Engineer: A tryptophan on the face of a beta sheet marks this site on a bacterial nuclear transport factor 2 family protein. The binder is a 63-residue minibinder that meets it with two helices and the loop between them.

The target sequence is: MTEQDVQDWLDAYGQAWVEGDADQAAALFSDIATYRETPFDDAMRGRGEIREYWQKNAADAQIDVEFSSQVWAVNDDTAIAGWQACFTRKASRTRVELDGTFKLVFSGGSGTLLCMRLEEWWHIRES

The starting binder, our first baseline, is: MDEEKLRELLEFQFDWFVDTGFDDEAIEPMAAWLARLQKNNGFEDGVYTEEELKERLRERNAQ

Folding the sequences together gives this model.
């Protein structure tokens, strides 16, 4: 797994977020993937739960999404990345800025990468 | 978040990053991110300076 492979995956993740497309997001994960919004939270498990989370919390709740990312490290099937996002909350019309990290484990193989585990940590500014 | 909680979070974050293994090149962006995390949690001067964050990451990664 190369740095460019991971960057391509992150670009696809960002595009799903920008378009507000929970189906695109879920397709980036294996059907047995785990997804933790913080390392201390219970995991969402499988594409179905990930899709529902994204639909409710991103696609239905946010507009004017921007996303950028950079790969910091790749070791075997694990990667660490930094990312930045901003969006407007539909309900409050406030602008949100996120500055985050991903720890990602991929299901190996030479084909399309699928994420097996996503853990994130971020800090937030809202105006 | 109080200072003790932030220290616990930072120690967790050092281990969370290091568990993957990374080249020294990653230390700078990781430490910069941790410095911003401290500031955004109300610790303008930080519990650790950015240089201290780099050193802690470096030490753990070498083990």
């Amino acid at each position: 797994m190369t740095e460019q492979d991971v960057q391509d995956w992150l670009d696809a993740y960002g595009q799903a977020w920008v378009e507000g497309d929970a189906d695109q997001a879920a397709a980036l994960f294996s059907d047995i993937a785990t997804y933790r919004e913080t390392p201390f939270d219970d995991a969402m498990r499988g594409r179905g739960e990930i899709r529902e989370y994204w639909q409710k919390n991103a696609a239905d709740a946010q507009i004017d999404v921007e996303f950028s990312s950079q790969v910091w490290a790749v070791n075997d099937d694990t990667a660490i990345a930094g990312w930045q996002a901003c969006f407007t909350r539909k309900a409050s019309r406030t602008r949100v800025e996120l500055d985050g990290t991903f720890k990602l484990v991929f299901s190996g193989g030479s084909g399309t990468l699928l994420c097996m585990r996503l853990e994130e940590w971020w800090h937030i500014r809202e105006s | 978040m109080d200072e003790e909680k932030l220290r616990e979070l930072l120690e967790f974050q050092f281990d969370w990053f290091v568990d993957t293994g990374f080249d020294d090149e990653a230390i700078e962006p990781m430490a910069a991110w941790l410095a911003r995390l401290q500031k955004n949690n109300g610790f303008e001067d930080g519990v650790y300076t950015e240089e201290e964050l780099k050193e802690r990451l470096r030490e753990r990664n070498a083990q």

How are its mutants judged?

Analyst: Every effect reflects how a structure prediction model rates the interface, so structures and outcomes alike are computed, not measured.

Engineer: What does the binder mutation L37I do? L37, in helix 2, rests against target H123.

Analyst: The mutant ranks about level, so the baseline stays. I37 still meets H123, though binder N40 loses its hydrogen bond there. The two similar side chains seem interchangeable.

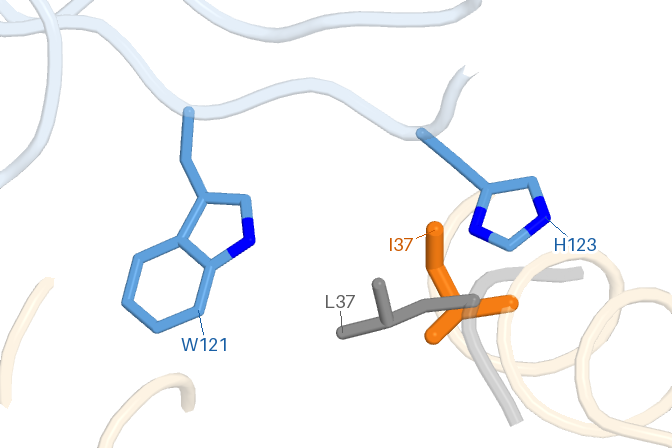
L37I beside target W121 and H123, with the old side chain gray, the new one orange and target residues blue. In every panel, a dashed line is a polar contact in that particular model; the text counts only contacts that most of the models share.

Engineer: And F12D+P29G? F12 in helix 1 touches the target's loop residues P39 and F40, and P29 in helix 2 touches target W72.

Analyst: The predicted loss is large, and the binder can't be placed reliably. Aspartate may suit the nonpolar loop patch poorly, and glycine may loosen helix 2, but their effects can't be separated.

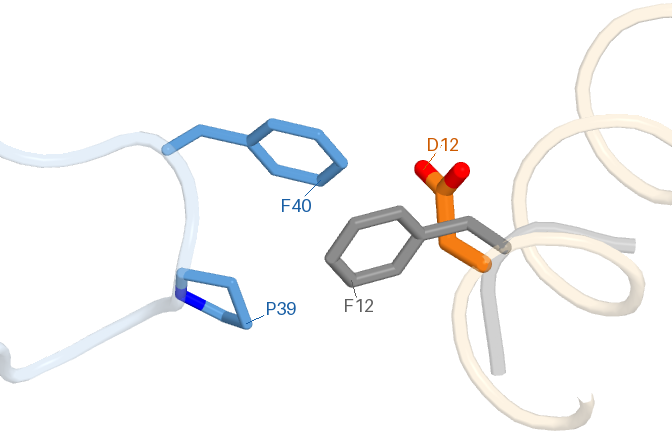
F12D near target P39 and F40, with the mutant laid onto the earlier design's pose.

Engineer: What about R36L+L37I? In helix 2, R36 forms a salt bridge with target D99, and L37 meets target H123.

Analyst: It ranks lower. L36 touches D99 but can't pair with its charge, and binder F12, W16 and W33 each lose some contact. Since L37I alone is neutral, the missing salt bridge is the likely cause.

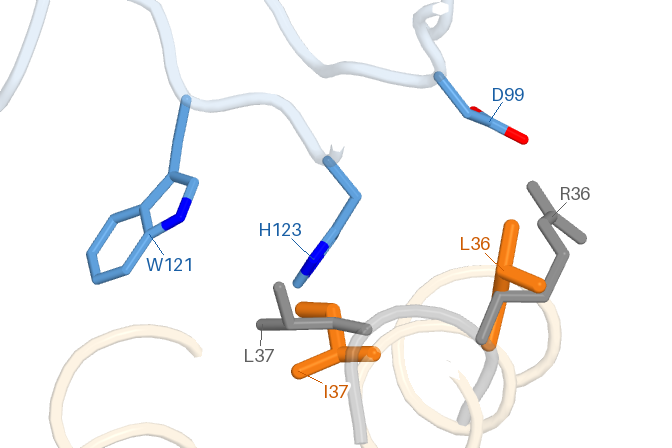
R36L+L37I with target D99, W121 and H123.

Engineer: How does F12M fare, replacing the ring against target P39 and F40?

Analyst: Predicted affinity is essentially unchanged, and the baseline keeps F12. M12 holds on to F40 but not P39, which suggests that a flexible nonpolar side chain suffices here.

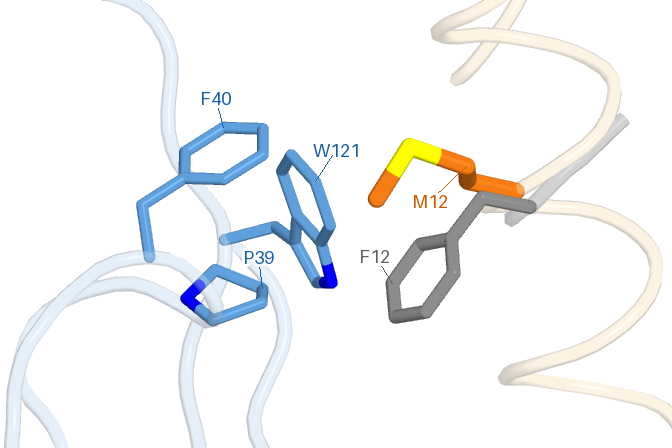
F12M with target P39, F40 and W121.

Engineer: Take P29T+M30A. Both helix 2 residues lie against target W72, and M30 also reaches target I80.

Analyst: The predicted effect is negative. Both replacements touch W72, but A30 falls short of I80, which binder F22 now contacts. Alanine may underfill this hydrophobic patch, though the threonine could also contribute.

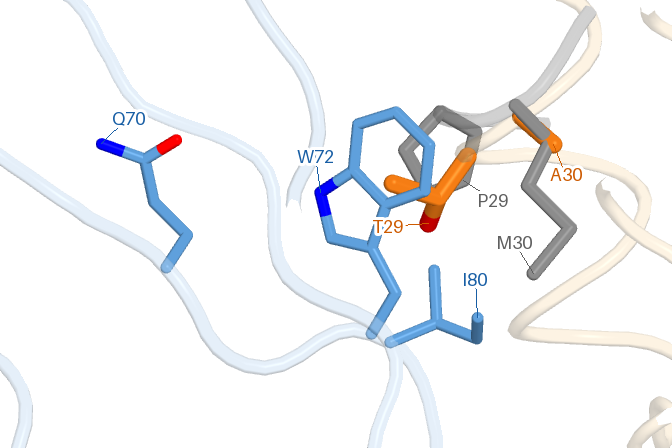
P29T+M30A with target Q70, W72 and I80.

Engineer: What of F17M+L37F? F17 in helix 1 contacts target W72, I80 and T101, while L37 sits on target H123.

Analyst: The predicted gain is large, and this becomes the baseline. M17 touches only I80, and F37 stays on H123. In the binder's loop, G21 gains a backbone hydrogen bond to target N75 and F22 meets target A73. Binder L9 also reaches target F40. The binder may be settling more closely onto the sheet, but this pair alone can't show which mutation is responsible.

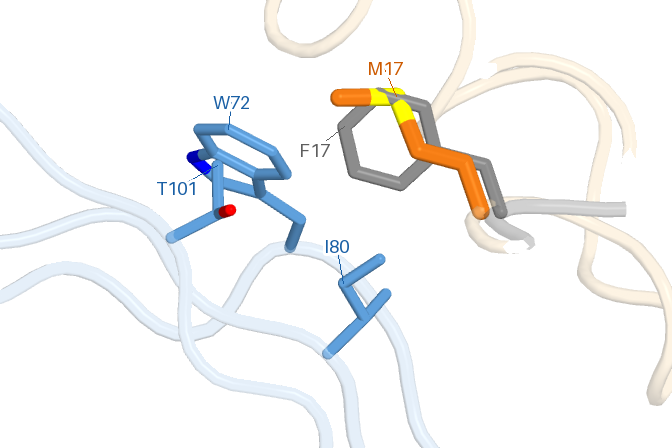
F17M with target W72, I80 and T101.

Engineer: Then what does M17F do, restoring the ring where methionine touches target I80?

Analyst: Predicted affinity decreases, so M17 stays. F17 regains target W72 and T101, yet binder F22 loses target V74, N75 and I80. This reversal isolates a benefit from methionine, perhaps because it leaves the loop room to settle. A residue can touch more of the target at its neighbours' expense.

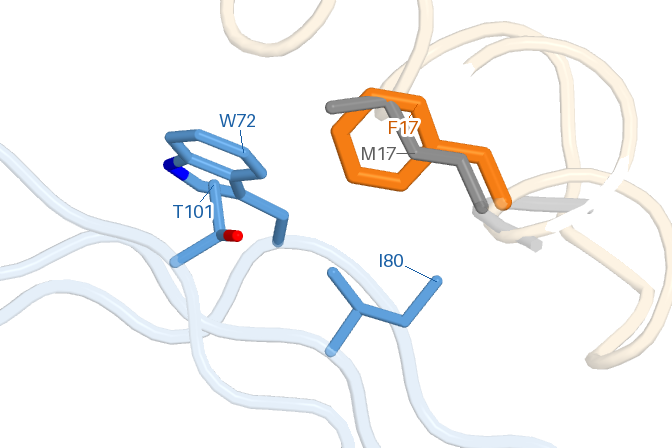
M17F with target W72, I80 and T101.

Engineer: And T20G, in that loop? T20 touches target N75 and T78 and has a backbone hydrogen bond to N75.

Analyst: The modelled interface improves, and T20G joins the baseline. G20 keeps only the hydrogen bond, while binder F22 adds target A79 and binder N40 gains a hydrogen bond to target R125. Glycine's backbone freedom probably helps the loop fit the sheet.

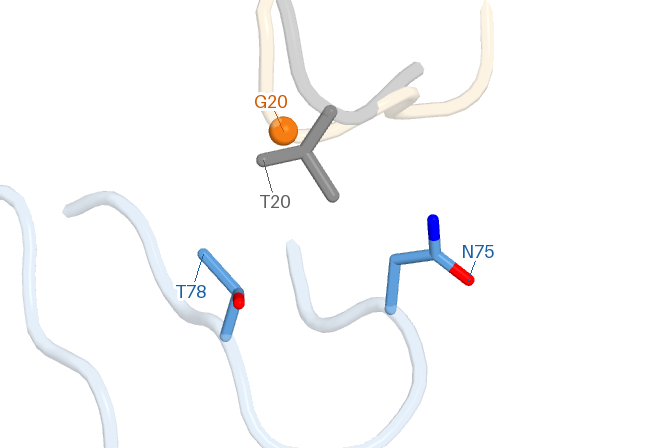
T20G with target N75 and T78.

Engineer: F37Y adds a hydroxyl to the ring on target H123. What follows?

Analyst: The predicted effect is neutral, and F37 is retained. Y37 leaves H123 and only grazes target W121 and W122, and binder N40 loses its bond to the backbone of target I124. The contacts don't explain why the rank holds.

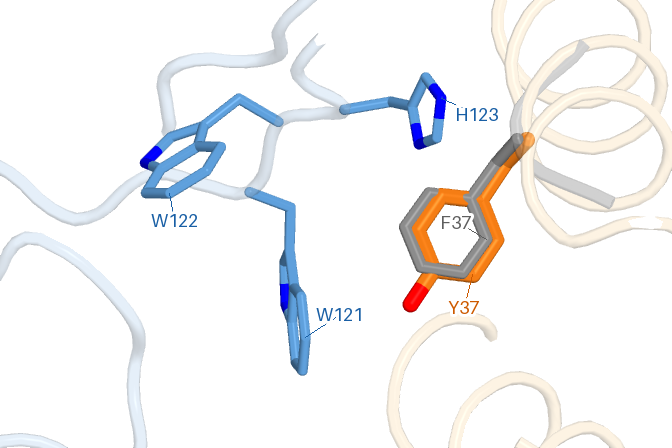
F37Y with target W121, W122 and H123.

Engineer: How about G20D+M30R? G20 has its backbone bond to target N75, and M30 spans target W72 and I80.

Analyst: This mutant ranks far lower. D20 keeps the bond, but R30 loses I80, binder D19 loses its salt bridge with target K103, and binder W16 loses target P39 and T101. A charge on the hydrophobic patch or a less pliable loop could be responsible, or both.

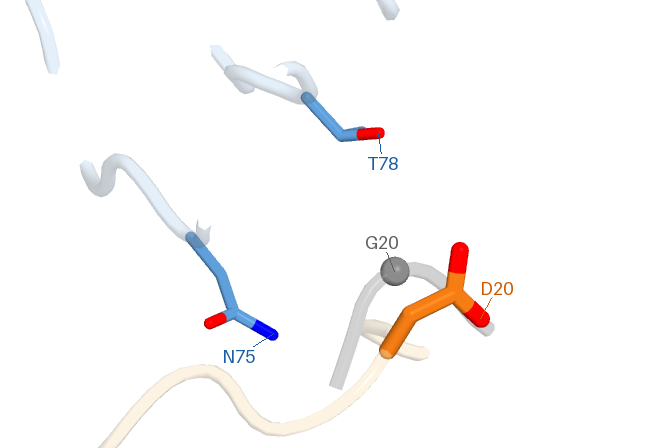
G20D with target N75 and T78.

Engineer: What happens with W16V? W16 in helix 1 lies against target P39, T101, K103, E119, E120 and W121, with a hydrogen bond to E119 and a backbone one to K103.

Analyst: Predicted affinity decreases sharply. V16 touches only W121, both bonds disappear, and binder M17 comes off target I80. Valine is presumably too small to span this surface, and its side chain can't donate a hydrogen bond.

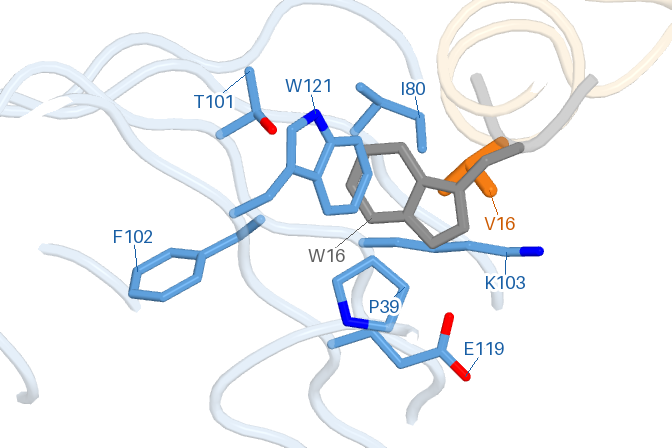
W16V with target P39, I80, T101, F102, K103, E119 and W121.

Engineer: And N40I? Binder N40, in helix 2, rests on target H123 and hydrogen-bonds to it, to R125 and to the backbone of I124.

Analyst: That is a predicted loss. I40 touches H123 and R125 but makes none of those bonds, so this end of the target strand appears to prefer a polar partner.

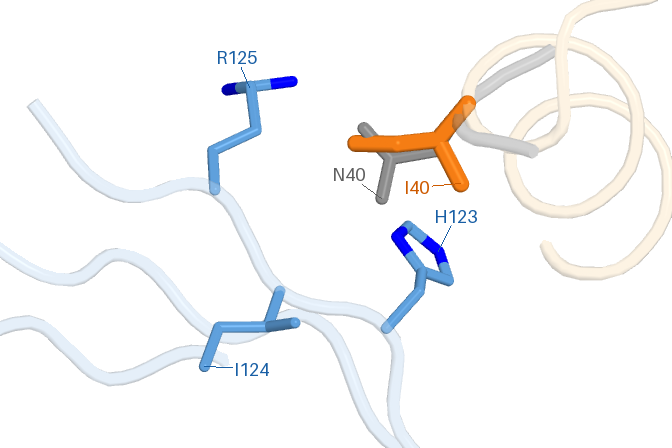
N40I with target H123, I124 and R125.

Engineer: P29K replaces the proline on target W72. How does it compare?

Analyst: It ranks lower. K29 still meets W72, but binder G21 loses its bond to target N75, and binder F22 loses target V74 and T78. Proline's rigidity may shape helix 2 in a way that positions the preceding loop.

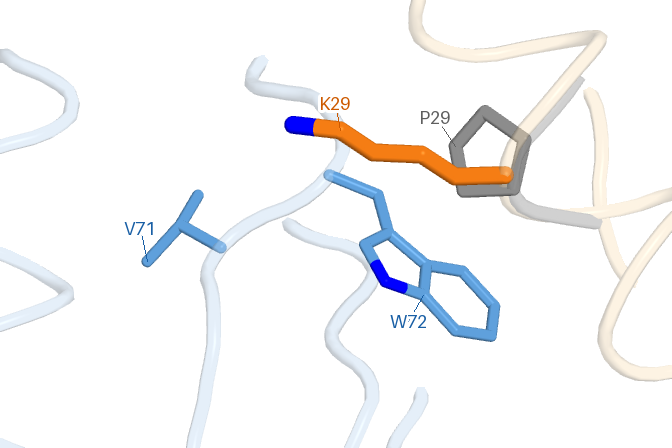
P29K with target V71 and W72.

Engineer: What about M30P next door, where methionine covers target W72 and I80?

Analyst: The modelled interface deteriorates greatly. P30 keeps only W72, and binder F22 loses target T78 and A79. As with alanine and arginine here, losing I80 probably matters, and a second consecutive proline may also distort the helix.

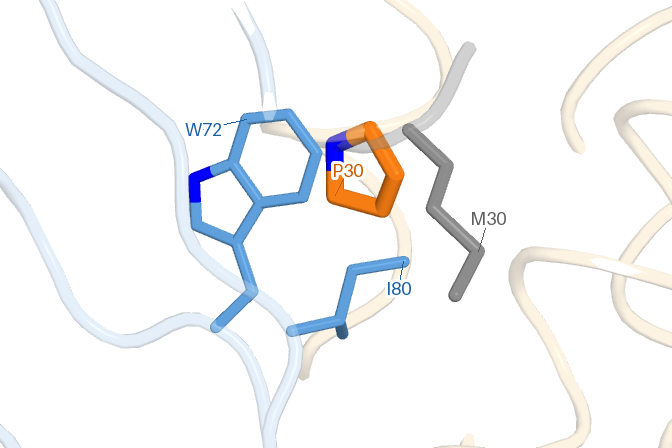
M30P with target W72 and I80.

Engineer: Consider F22M+N40D. The loop's F22 covers target A73, V74, N75, T78, A79 and I80, and N40 bonds to target H123, I124 and R125.

Analyst: The predicted effect is strongly negative. M22 retains just A73 and N75, D40 bonds only to H123, and binder W33 loses its bond to the backbone of target D99. Methionine lacks the broad ring and aspartate lacks the amide donor, so either could contribute.

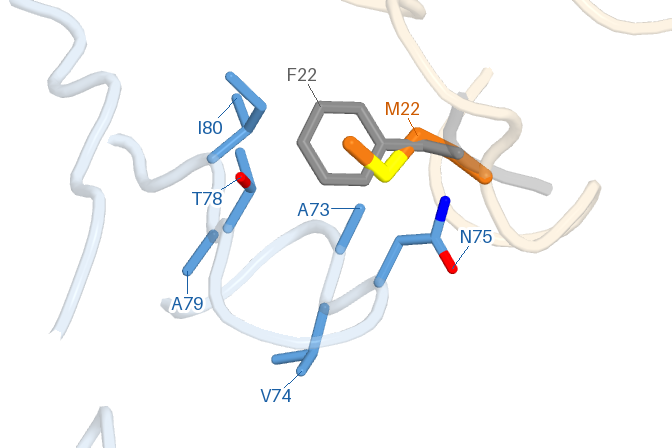
F22M with target A73, V74, N75, T78, A79 and I80.

Engineer: What does L9W do? L9 in helix 1 touches target F40 and W121.

Analyst: Predicted affinity decreases. W9 keeps W121 but loses F40, and binder N40 loses its bond to target R125. The indole may be too bulky to sit as leucine does.

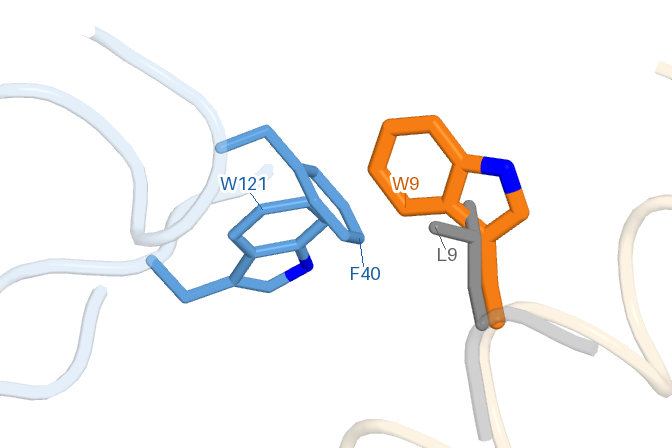
L9W with target F40 and W121.

Engineer: And W16Q, at the tryptophan that stretches from target P39 to W121 and bonds to target K103 and E119?

Analyst: It brings a large predicted loss. Q16 merely brushes K103 and E119. Since neither glutamine nor valine substitutes, the position seems to need the indole's broad surface, perhaps together with its hydrogen bond donor.

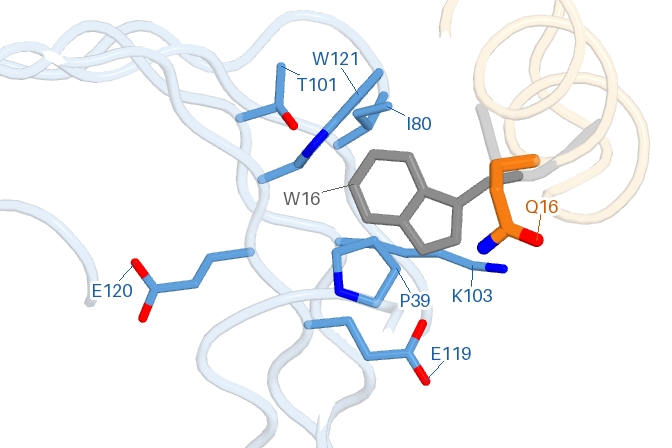
W16Q with target P39, I80, T101, K103, E119, E120 and W121.

Engineer: Which design comes out best overall?

Analyst: The one carrying F17M+T20G+L37F. It ranks far higher than the start, and its interface is predicted with confidence.

Its sequence is: MDEEKLRELLEFQFDWMVDGGFDDEAIEPMAAWLARFQKNNGFEDGVYTEEELKERLRERNAQ

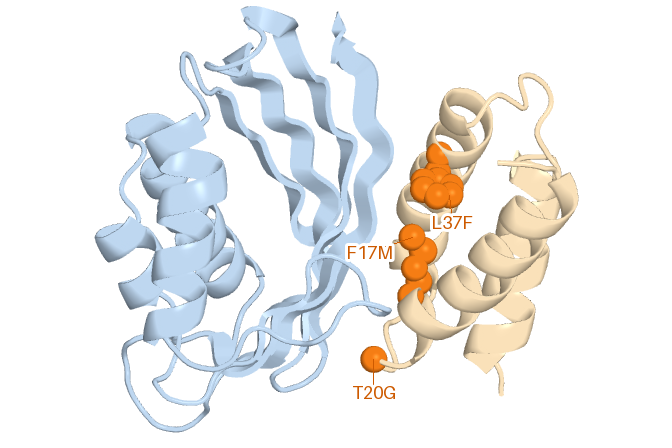
The whole final complex, with the target pale blue, the binder pale orange and the F17M+T20G+L37F positions as orange spheres.

Engineer: So what does this target want from a binder?

Analyst: The predictions favor hydrophobic cover across the sheet, supported by specific polar pairings. In helix 1, that means tryptophan at 16, bonded to target E119, and methionine over phenylalanine at 17. Leucine suits 9, and either phenylalanine or methionine suits 12. In the loop, they favor glycine at 20, with backbone bonds to target N75 and binder F22 spread over the nearby strands.

In helix 2, they favor proline at 29 on target W72, methionine at 30 reaching target I80, arginine at 36 opposite target D99, and asparagine at 40 bonding along target H123 to R125. Position 37 accepts phenylalanine or tyrosine. Binder W33 makes extensive modelled contact and binder D19 pairs with target K103, though no mutant tests either.

The predictions argue against smaller side chains at 16, tryptophan at 9, lysine at 29, proline at 30 and isoleucine at 40. Less certainly, because the evidence comes from paired mutations, they also argue against charge at 12 or 30 and against giving up the ring at 22.